# Side-chain replacements in a nanobody against phospholipase A2 CM-II

The target is basic phospholipase A2 CM-II from Naja mossambica.

Target sequence: NLYQFKNMIHCTVPSRPWWHFADYGCYCGRGGKGTAVDDLDRCCQVHDNCYGEAEKLGCWPYLTLYKYECSQGKLTCSGGNNKCAAAVCNCDLVAANCFAGARYIDANYNINLKERCQ

Starting nanobody, numbered sequentially along the chain: QVQLVESGGGMVQPGGSLRLSCAASGFTENLLGMSWVRRAPGKGPEWVSTIVILTGKISYADSVKGRFTISRDNAKNTLYLQMNSLKPEDTALYYCATLTVEDDKYYIHWGQGTQVTVSS

Predicted structure:
Amino acid sequence: NLYQFKNMIHCTVPSRPWWHFADYGCYCGRGGKGTAVDDLDRCCQVHDNCYGEAEKLGCWPYLTLYKYECSQGKLTCSGGNNKCAAAVCNCDLVAANCFAGARYIDANYNINLKERCQ
Amino acid sequence: QVQLVESGGGMVQPGGSLRLSCAASGFTENLLGMSWVRRAPGKGPEWVSTIVILTGKISYADSVKGRFTISRDNAKNTLYLQMNSLKPEDTALYYCATLTVEDDKYYIHWGQGTQVTVSS
């Protein structure tokens, strides 16, 4: 669920508050269309698409409780997850790890979606 | 003691419209998201739509895209679902749900539901 995803971001990117990823580029947080502005925004685009696929399976990405572990900055989705929990957990895990490997460009935070994400 | 009260349900003919409301009160917790979920007769619950509070991001199930619109009045903590072009398969008990956080624990709160019936 949303709370668990927030904590995954804390796990892989402890150096930044999680809300820095809640309004970035065309896909992180707000938006959902246009050309991704950088690699971090592409992480969010992939995550948005992953949630869309889970929703088509009848899953609830924003509310689904899943089992995961964070140990020394490493995320794992536990083996006890049902089909929906496993799908959503994987979406969030991939995104949180993707954020950790992507360059954060301050100028891409809080951009004008109407002008830049068509 | 979070309280969620849904209203606006009723009977309508196919092609009609209804607007559901969910009045939310009693939050001592951080509100992360608000959702509509429905349960049709003889079926399990189906997620309909979510709004993420911090970002304002809105998502819809494919079955309702283009017909339903979720919105929120921040000042009143009221969630709305505008339902247009209603179909018999939209007949269901519609619940409001919230995801909240307090002291590193999360909570999902549910209302009692409001009945929507779409029939000729």
């Amino acid at each position: 669920n949303l709370y668990q995803f927030k904590n995954m971001i804390h796990c892989t990117v402890p150096s930044r508050p999680w809300w820095h990823f809640a309004d970035y580029g065309c896909y992180c947080g707000r938006g959902g269309k246009g050309t991704a502005v950088d690699d971090l925004d592409r992480c969010c685009q992939v995550h948005d698409n992953c949630y869309g696929e889970a929703e088509k399976l009848g899953c609830w990405p924003y509310l689904t409780l899943y089992k995961y572990e964070c140990s020394q900055g490493k995320l794992t989705c536990s083996g006890g997850n049902n089909k929906c929990a496993a799908a959503v957990c994987n979406c969030d895990l991939v995104a949180a790890n993707c954020f950790a490997g992507a360059r954060y460009i301050d100028a891409n935070y809080n951009i004008n979606l109407k002008e830049r994400c068509q | 003691q979070v309280q969620l009260v849904e209203s606006g349900g009723g009977m309508v003919q196919p092609g009609g419209s209804l607007r559901l409301s969910c009045a939310a009160s009693g939050f001592t917790e951080n509100l992360l998201g608000m959702s509509w979920v429905r349960r049709a007769p003889g079926k399990g619950p189906e997620w309909v739509s979510t709004i993420v509070i911090l970002t304002g991001k809105i998502s819809y199930a494919d079955s309702v895209k283009g017909r339903f619109t979720i919105s929120r009045d921040n000042a009143k903590n009221t969630l709305y679902l505008q339902m247009n072009s209603l179909k018999p398969e939209d007949t269901a008990l519609y619940y409001c749900a919230t995801l909240t956080v307090e002291d590193d624990k999360y909570y999902i709160h549910w209302g009692q539901g409001t009945q929507v019936t779409v029939s000729s």

All structures and effects on binding described here are computed predictions, not measurements.

1. Our model estimates that V to N at position 52, in the nanobody's CDR2, together with Y to I at position 106, in CDR3, diminishes binding. One replacement makes a hydrophobic side chain polar, and the other trades an aromatic ring for a branched hydrocarbon. Neither this variant nor the starting design can be placed reliably on the target, so contacts cannot explain the loss. The starting design remains the best so far.

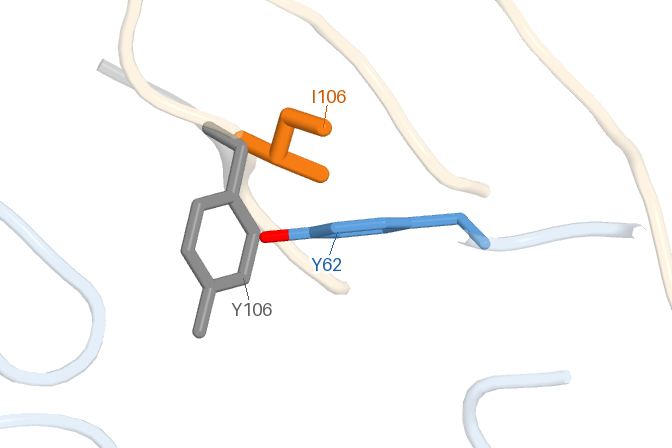
Y to I at position 106 near target Y62, with the old binder laid onto the new pose, the old side chain gray, the new one orange and the target blue. The close-ups each come from a single predicted structure, whose polar contacts are dashed; the text counts only contacts that most of the models share.

2. Changing L to Y at position 99 and D to W at position 104 is predicted to make binding weaker. Both replacements bring large aromatic rings into CDR3, and the second also removes a negative charge. The nanobody's placement is still uncertain, so we cannot tell what either ring would meet. Neither is kept.

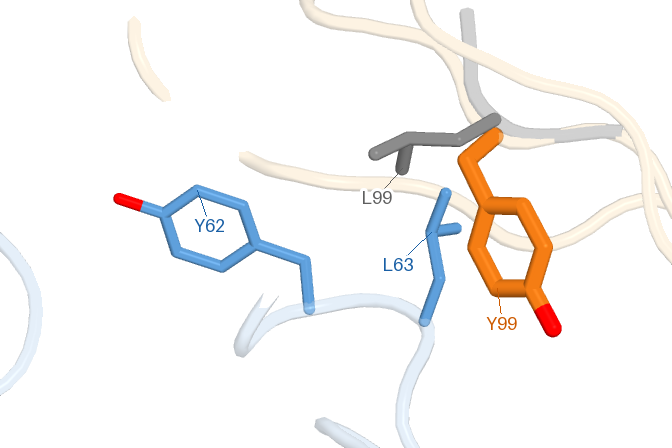
L to Y at position 99, with target Y62 and L63 and the old binder laid onto the new pose.

3. T to V at position 55, in CDR2, with K to E at position 105, in CDR3, is likely a wash for predicted binding. This variant does yield contacts: V55 rests against target W18 and A22, a reasonable setting for a nonpolar side chain, while E105 finds no consistent partner. Plausible contacts alone do not make a design better, and the starting design stays.

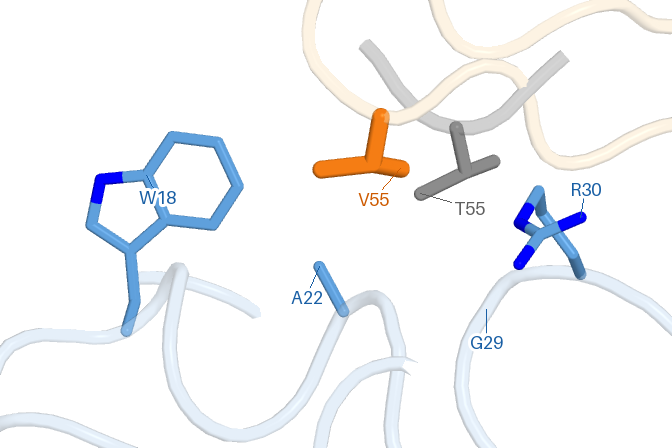
T to V at position 55, with target W18, A22, G29 and R30.

4. Our model estimates that S to W at position 59 diminishes binding. This single replacement exchanges a small hydroxyl-bearing side chain in CDR2 for the bulkiest one available. Its size may be hard to accommodate, but without a dependable pose before or after, that is only a guess. Serine is retained.

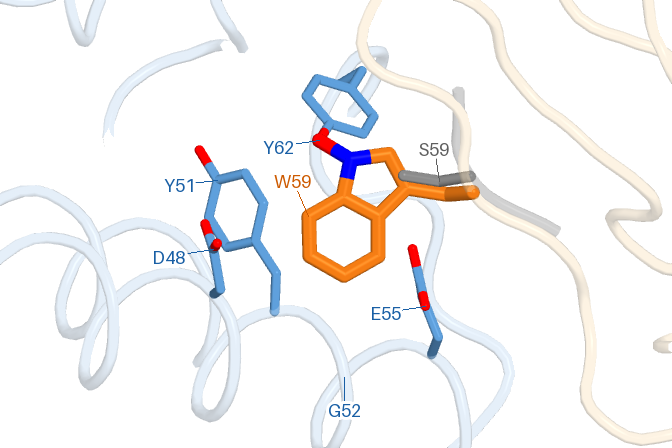
S to W at position 59, with target D48, Y51, G52, E55 and Y62.

5. Replacing K with T at position 57 and D with V at position 104 is expected to make binding weaker. CDR2 loses a positive charge and CDR3 a negative one, each giving way to a short, branched side chain. No clear binding arrangement emerges, and the loss cannot be assigned to either replacement. Both are dropped.

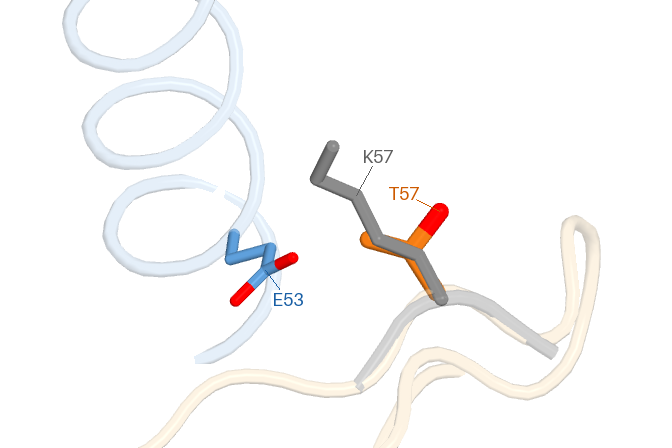
K to T at position 57, with target E53 and the old binder laid onto the new pose.

6. K to Q at position 57, with V to F at position 101 in CDR3, is likely a setback for predicted binding. Glutamine keeps much of lysine's reach without its charge, while phenylalanine enlarges an already hydrophobic side chain. The pose is again too uncertain to supply a reason, and the starting design is still the best so far.

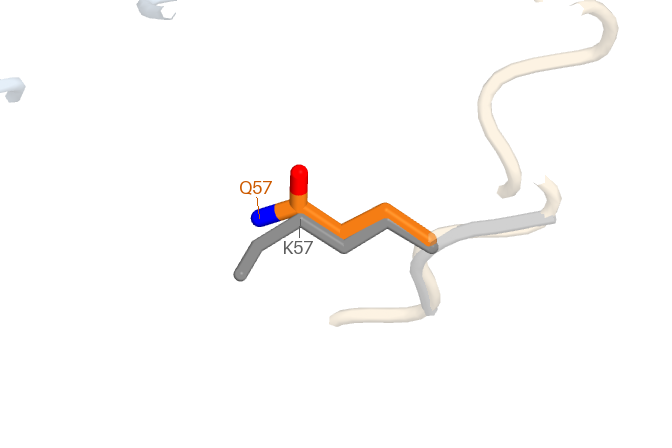
K to Q at position 57, with the old binder laid onto the new pose and no target residue near enough to draw.

7. Our model estimates that V to S at position 101 and Y to T at position 106 together boost binding greatly. Where the starting design has no settled placement, this variant seats CDR3 at the target's N-terminus. S101 lies against target Y3, and T106 touches target N1 and Y3 while hydrogen bonding to N1. Threonine holds its hydroxyl much closer to the backbone than tyrosine does, which may allow a closer approach, although this variant alone cannot divide the credit. With both replacements, it becomes the best design so far.

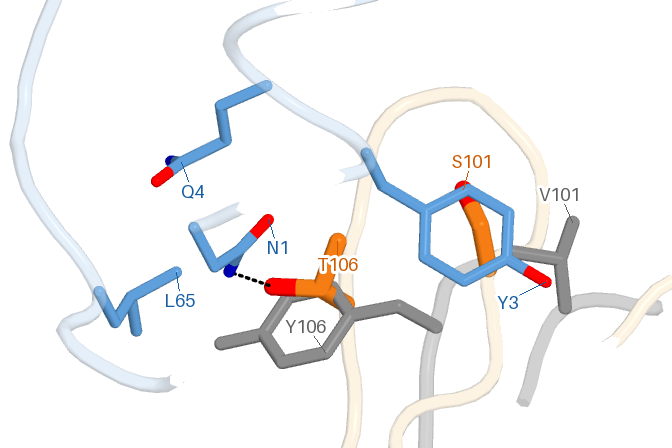
Y to T at position 106 and V to S at position 101, with target N1, Y3, Q4 and L65.

8. Changing S to L at position 35, in CDR1, and T to N at position 106 is predicted to make binding much weaker. Beforehand, S35 only grazes target L63, while T106 engages target N1 and Y3. Afterward, the nanobody has no reliable pose. Asparagine can hydrogen bond but lacks threonine's branched shape, and leucine needs more room than serine, so either could be responsible. Neither is carried forward.

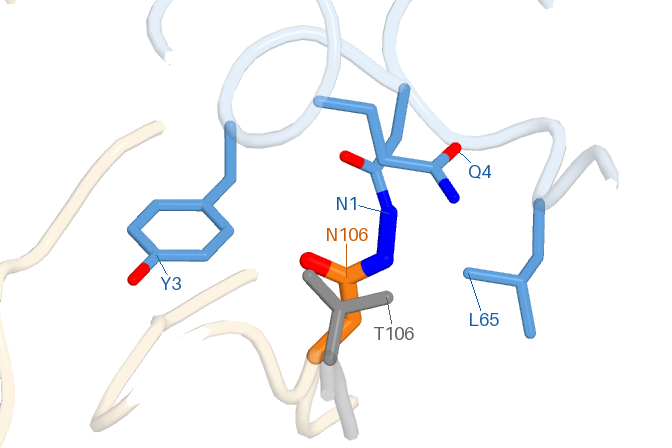
T to N at position 106, with target N1, Y3, Q4 and L65.

9. I to P at position 108, in CDR3, is likely a large setback for predicted binding. Proline still touches target L63, as isoleucine does, but contacts disappear elsewhere. Binder N30 loses its backbone hydrogen bond to target Y3, L99 leaves that same ring, and T106 loses its hydrogen bond to target N1. Proline restricts the backbone and has no amide hydrogen, so it may distort the loop that positions these contacts. Isoleucine stays.

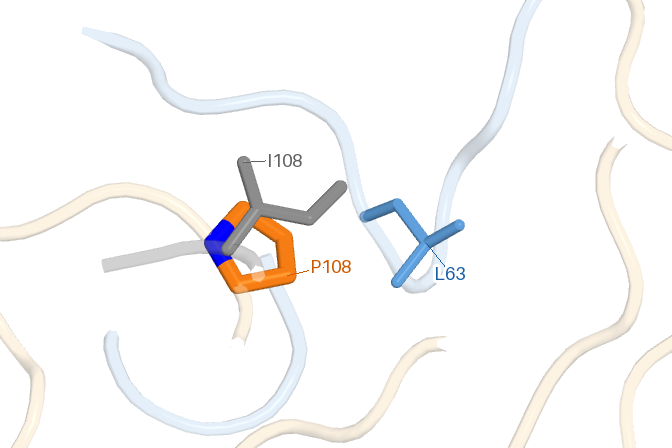
I to P at position 108, with target L63.

10. Our model estimates that S to T at position 59 with L to P at position 99 leaves binding about the same. T59 stays against target Y62 but lacks serine's hydrogen bond to it. L99 reaches target N1, Y3 and L63, whereas P99 keeps only N1. Meanwhile, binder T106 moves from target N1 and Y3 to Q4 and L65, and binder A97 picks up target L63. The new contacts may offset the lost ones, and the variant is not adopted.

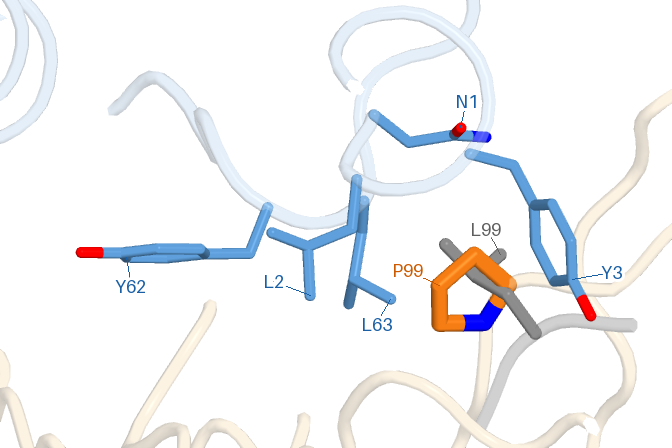
L to P at position 99, with target N1, L2, Y3, Y62 and L63.

11. Changing N to D at position 30, in CDR1, makes predicted binding essentially no different. Aspartate is close to asparagine in size but charged, and it makes no lasting contact in place of the backbone hydrogen bond to target Y3. Binder L32 also leaves target L2 and W18. In apparent compensation, L99 shifts from target Y3 to L2, and D104 gains a hydrogen bond to target Y3. The best design so far keeps N30.

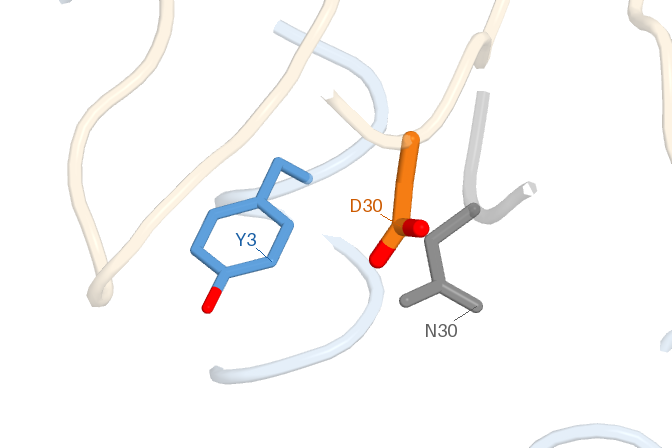
N to D at position 30, with target Y3.

12. N to E at position 30 with D to E at position 104 is likely a wash in the prediction. E30 also gives up the backbone hydrogen bond to target Y3. Position 104 stays marginal, brushing target N7 as aspartate and target Y3 as glutamate. Binder L32 loses target L2 and W18, and L99 loses target Y3. The contacts do not explain why these losses cost so little. Neither replacement is kept.

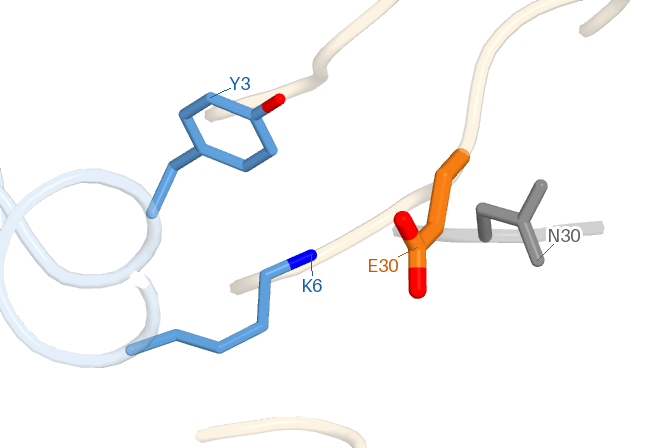
N to E at position 30, with target Y3 and K6.

13. Our model estimates that S to V at position 101 boosts binding. Both side chains lie against target Y3, but valine's methyl groups probably suit the aromatic ring better than serine's hydroxyl. Binder L99 gains target L2, and D104 hydrogen bonds to target Y3. In CDR1, N30 loses its backbone bond to target Y3, and L32 leaves target L2 and W18. This becomes the best design so far. It differs from the start only by T106, which shows that the threonine is enough for the large predicted gain.

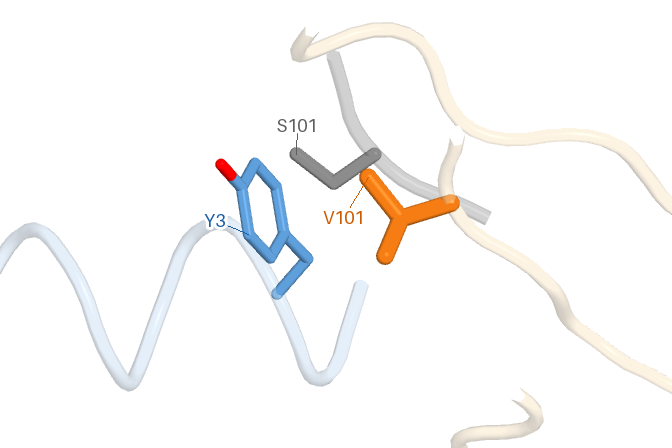
S to V at position 101, with target Y3.

14. Replacing V with I at position 52 and T with V at position 55 is expected to make binding weaker. I52 meets target L2 and Y62 just as valine does, so its extra carbon finds no new partner. T55 touches target W18 and A22, whereas V55 keeps only A22. That loss may matter, but V55 does reach target W18 in variant 3, so the isoleucine or the surrounding sequence could be involved. V52 and T55 remain.

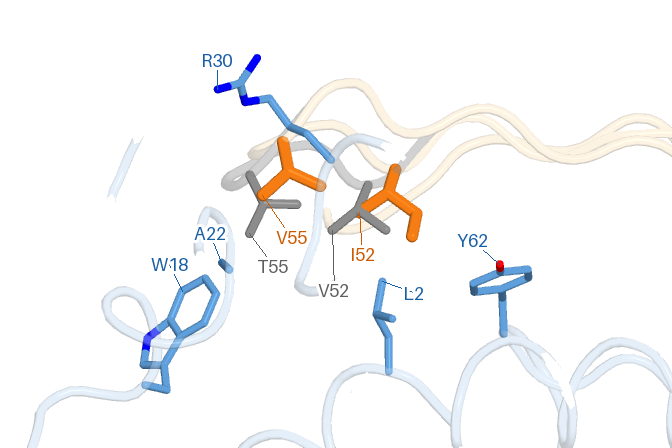
V to I at position 52 and T to V at position 55, with target L2, W18, A22, R30 and Y62.

15. T to L at position 55 with V to W at position 101 is likely a major setback for modelled binding. L55 holds on to target A22 but loses W18, and W101 contacts target Y3, which valine already reaches. Both side chains grow without gaining a partner, suggesting that at least one of these sites is poorly suited to bulk. The variant is set aside.

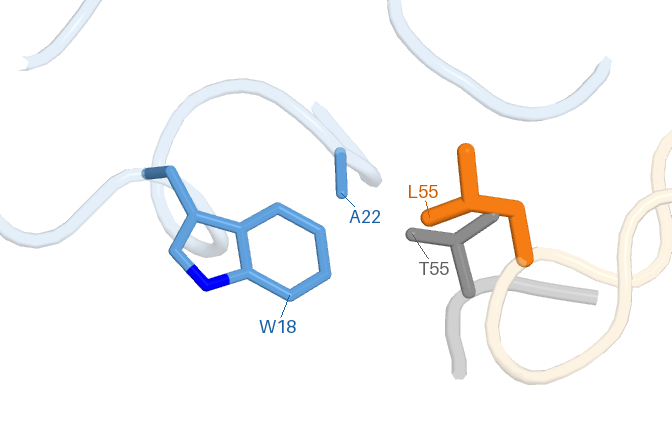
T to L at position 55, with target W18 and A22.

16. Our model estimates that D to Y at position 104 diminishes binding. In the best design so far, D104 hydrogen bonds to target Y3, and a carboxylate is a good acceptor for a tyrosine hydroxyl. Y104 only skims that residue. A new contact between binder T55 and target G29 apparently does not make up the difference. Because this replacement is made alone, the loss traces to position 104, where aspartate stays.

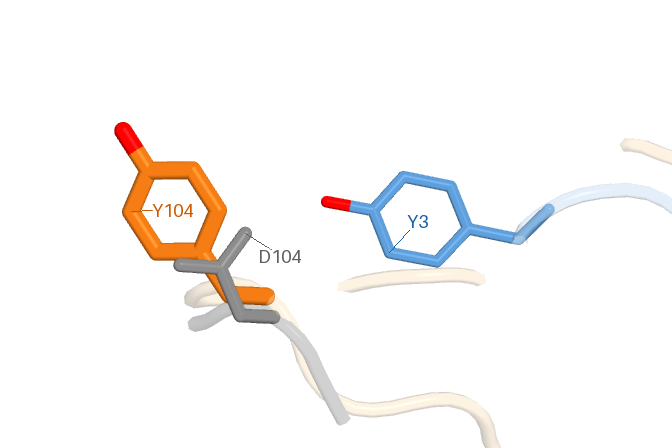
D to Y at position 104, with target Y3.

17. Changing G to V at position 33, in CDR1, and S to V at position 59 is predicted to make binding stronger. G33 hardly reaches target L2, whereas V33 sits against both L2 and Y62. V59 gives up serine's hydrogen bond to target Y62 but still rests on that residue. Elsewhere, binder T55 gains a hydrogen bond to the backbone of target G29, while W47 leaves target Y62 and L99 leaves target L2. Better filling of the hydrophobic patch around target L2 and Y62 is a plausible reason, though neither valine is tested alone. Both are carried into the new best design so far.

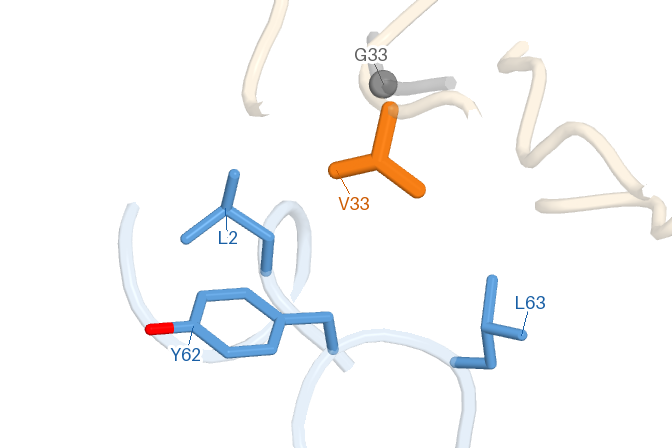
G to V at position 33, with target L2, Y62 and L63.

18. S to W at position 35 with D to E at position 104 is likely a severe setback for predicted binding. S35 lies at the edge of contact with target L63, and D104 hydrogen bonds to target Y3, but the variant cannot be placed with any certainty. Glutamate at position 104 is tolerated in variant 12, whereas variant 8 also enlarges position 35 and loses its pose. Crowding at position 35 is therefore the likelier cause, though unproven. Both replacements are dropped.

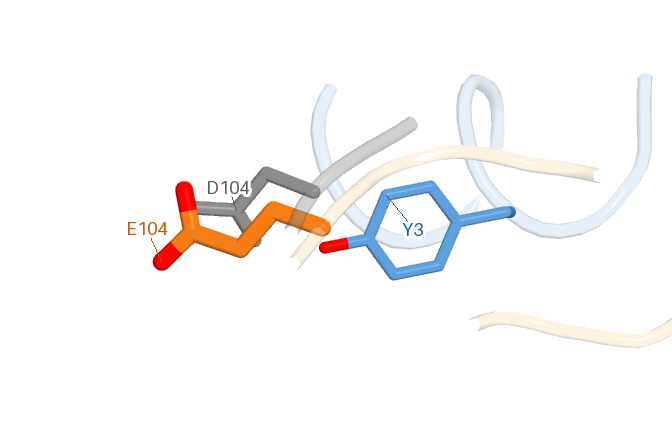
D to E at position 104, with target Y3.

19. Our model estimates that T to A at position 55 with V to Y at position 101 diminishes binding. Alanine touches target G29, but it has no hydroxyl to maintain threonine's hydrogen bond to that backbone, and it no longer reaches target A22. Y101 lies against target Y3, as valine does. The cost could come from trimming one side chain, enlarging the other, or both. Neither replacement is kept.

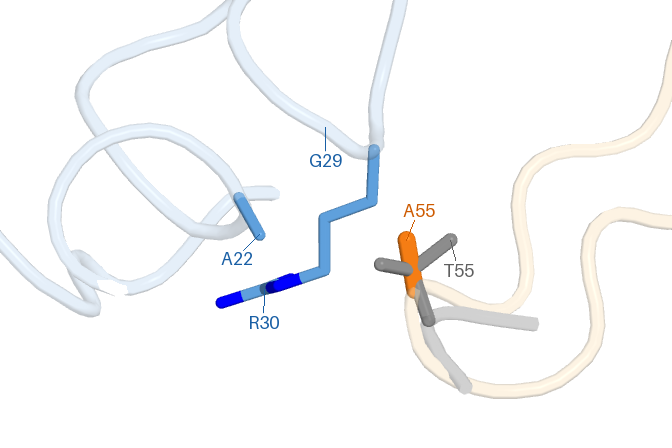
T to A at position 55, with target A22, G29 and R30.

The best design overall is variant 17, which carries G to V at position 33, S to V at position 59 and Y to T at position 106. It is predicted to bind far better than the starting design, and its interface is modelled with confidence.

Final sequence: QVQLVESGGGMVQPGGSLRLSCAASGFTENLLVMSWVRRAPGKGPEWVSTIVILTGKIVYADSVKGRFTISRDNAKNTLYLQMNSLKPEDTALYYCATLTVEDDKTYIHWGQGTQVTVSS

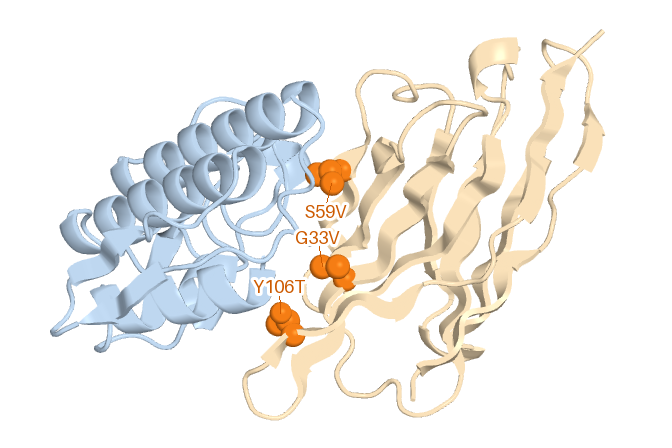
The final complex, with the target pale blue, the nanobody pale orange and the side chains that differ from the start as orange spheres.

Against this target, the predictions favor a CDR3 that fits closely around target N1 and Y3. The clearest preference is for threonine at position 106, compact and able to hydrogen bond to target N1. Target Y3 is better served by valine than serine at position 101, and by a hydrogen-bonding aspartate than tyrosine at position 104. Binder L99 and L32 add nonpolar contact with target N1 and Y3, respectively.

Around target L2 and Y62, the predictions favor modest hydrophobic side chains: valines at positions 33, 52 and 59, supported by binder T50. Threonine suits position 55, where it both touches target A22 and hydrogen bonds to the backbone of target G29. Nearby, binder L54 covers target W18, and the positive charge of K57 forms a salt bridge with target D48. Framework residues V37, P45, W47 and W110 gather around target W60, although no variant tests them.

The predictions argue against proline at position 108 and tryptophan at position 59. On the weaker evidence of paired replacements, they also discourage bulky side chains at position 35, aromatic rings at position 101, changes to V52 and removal of the charge at position 57.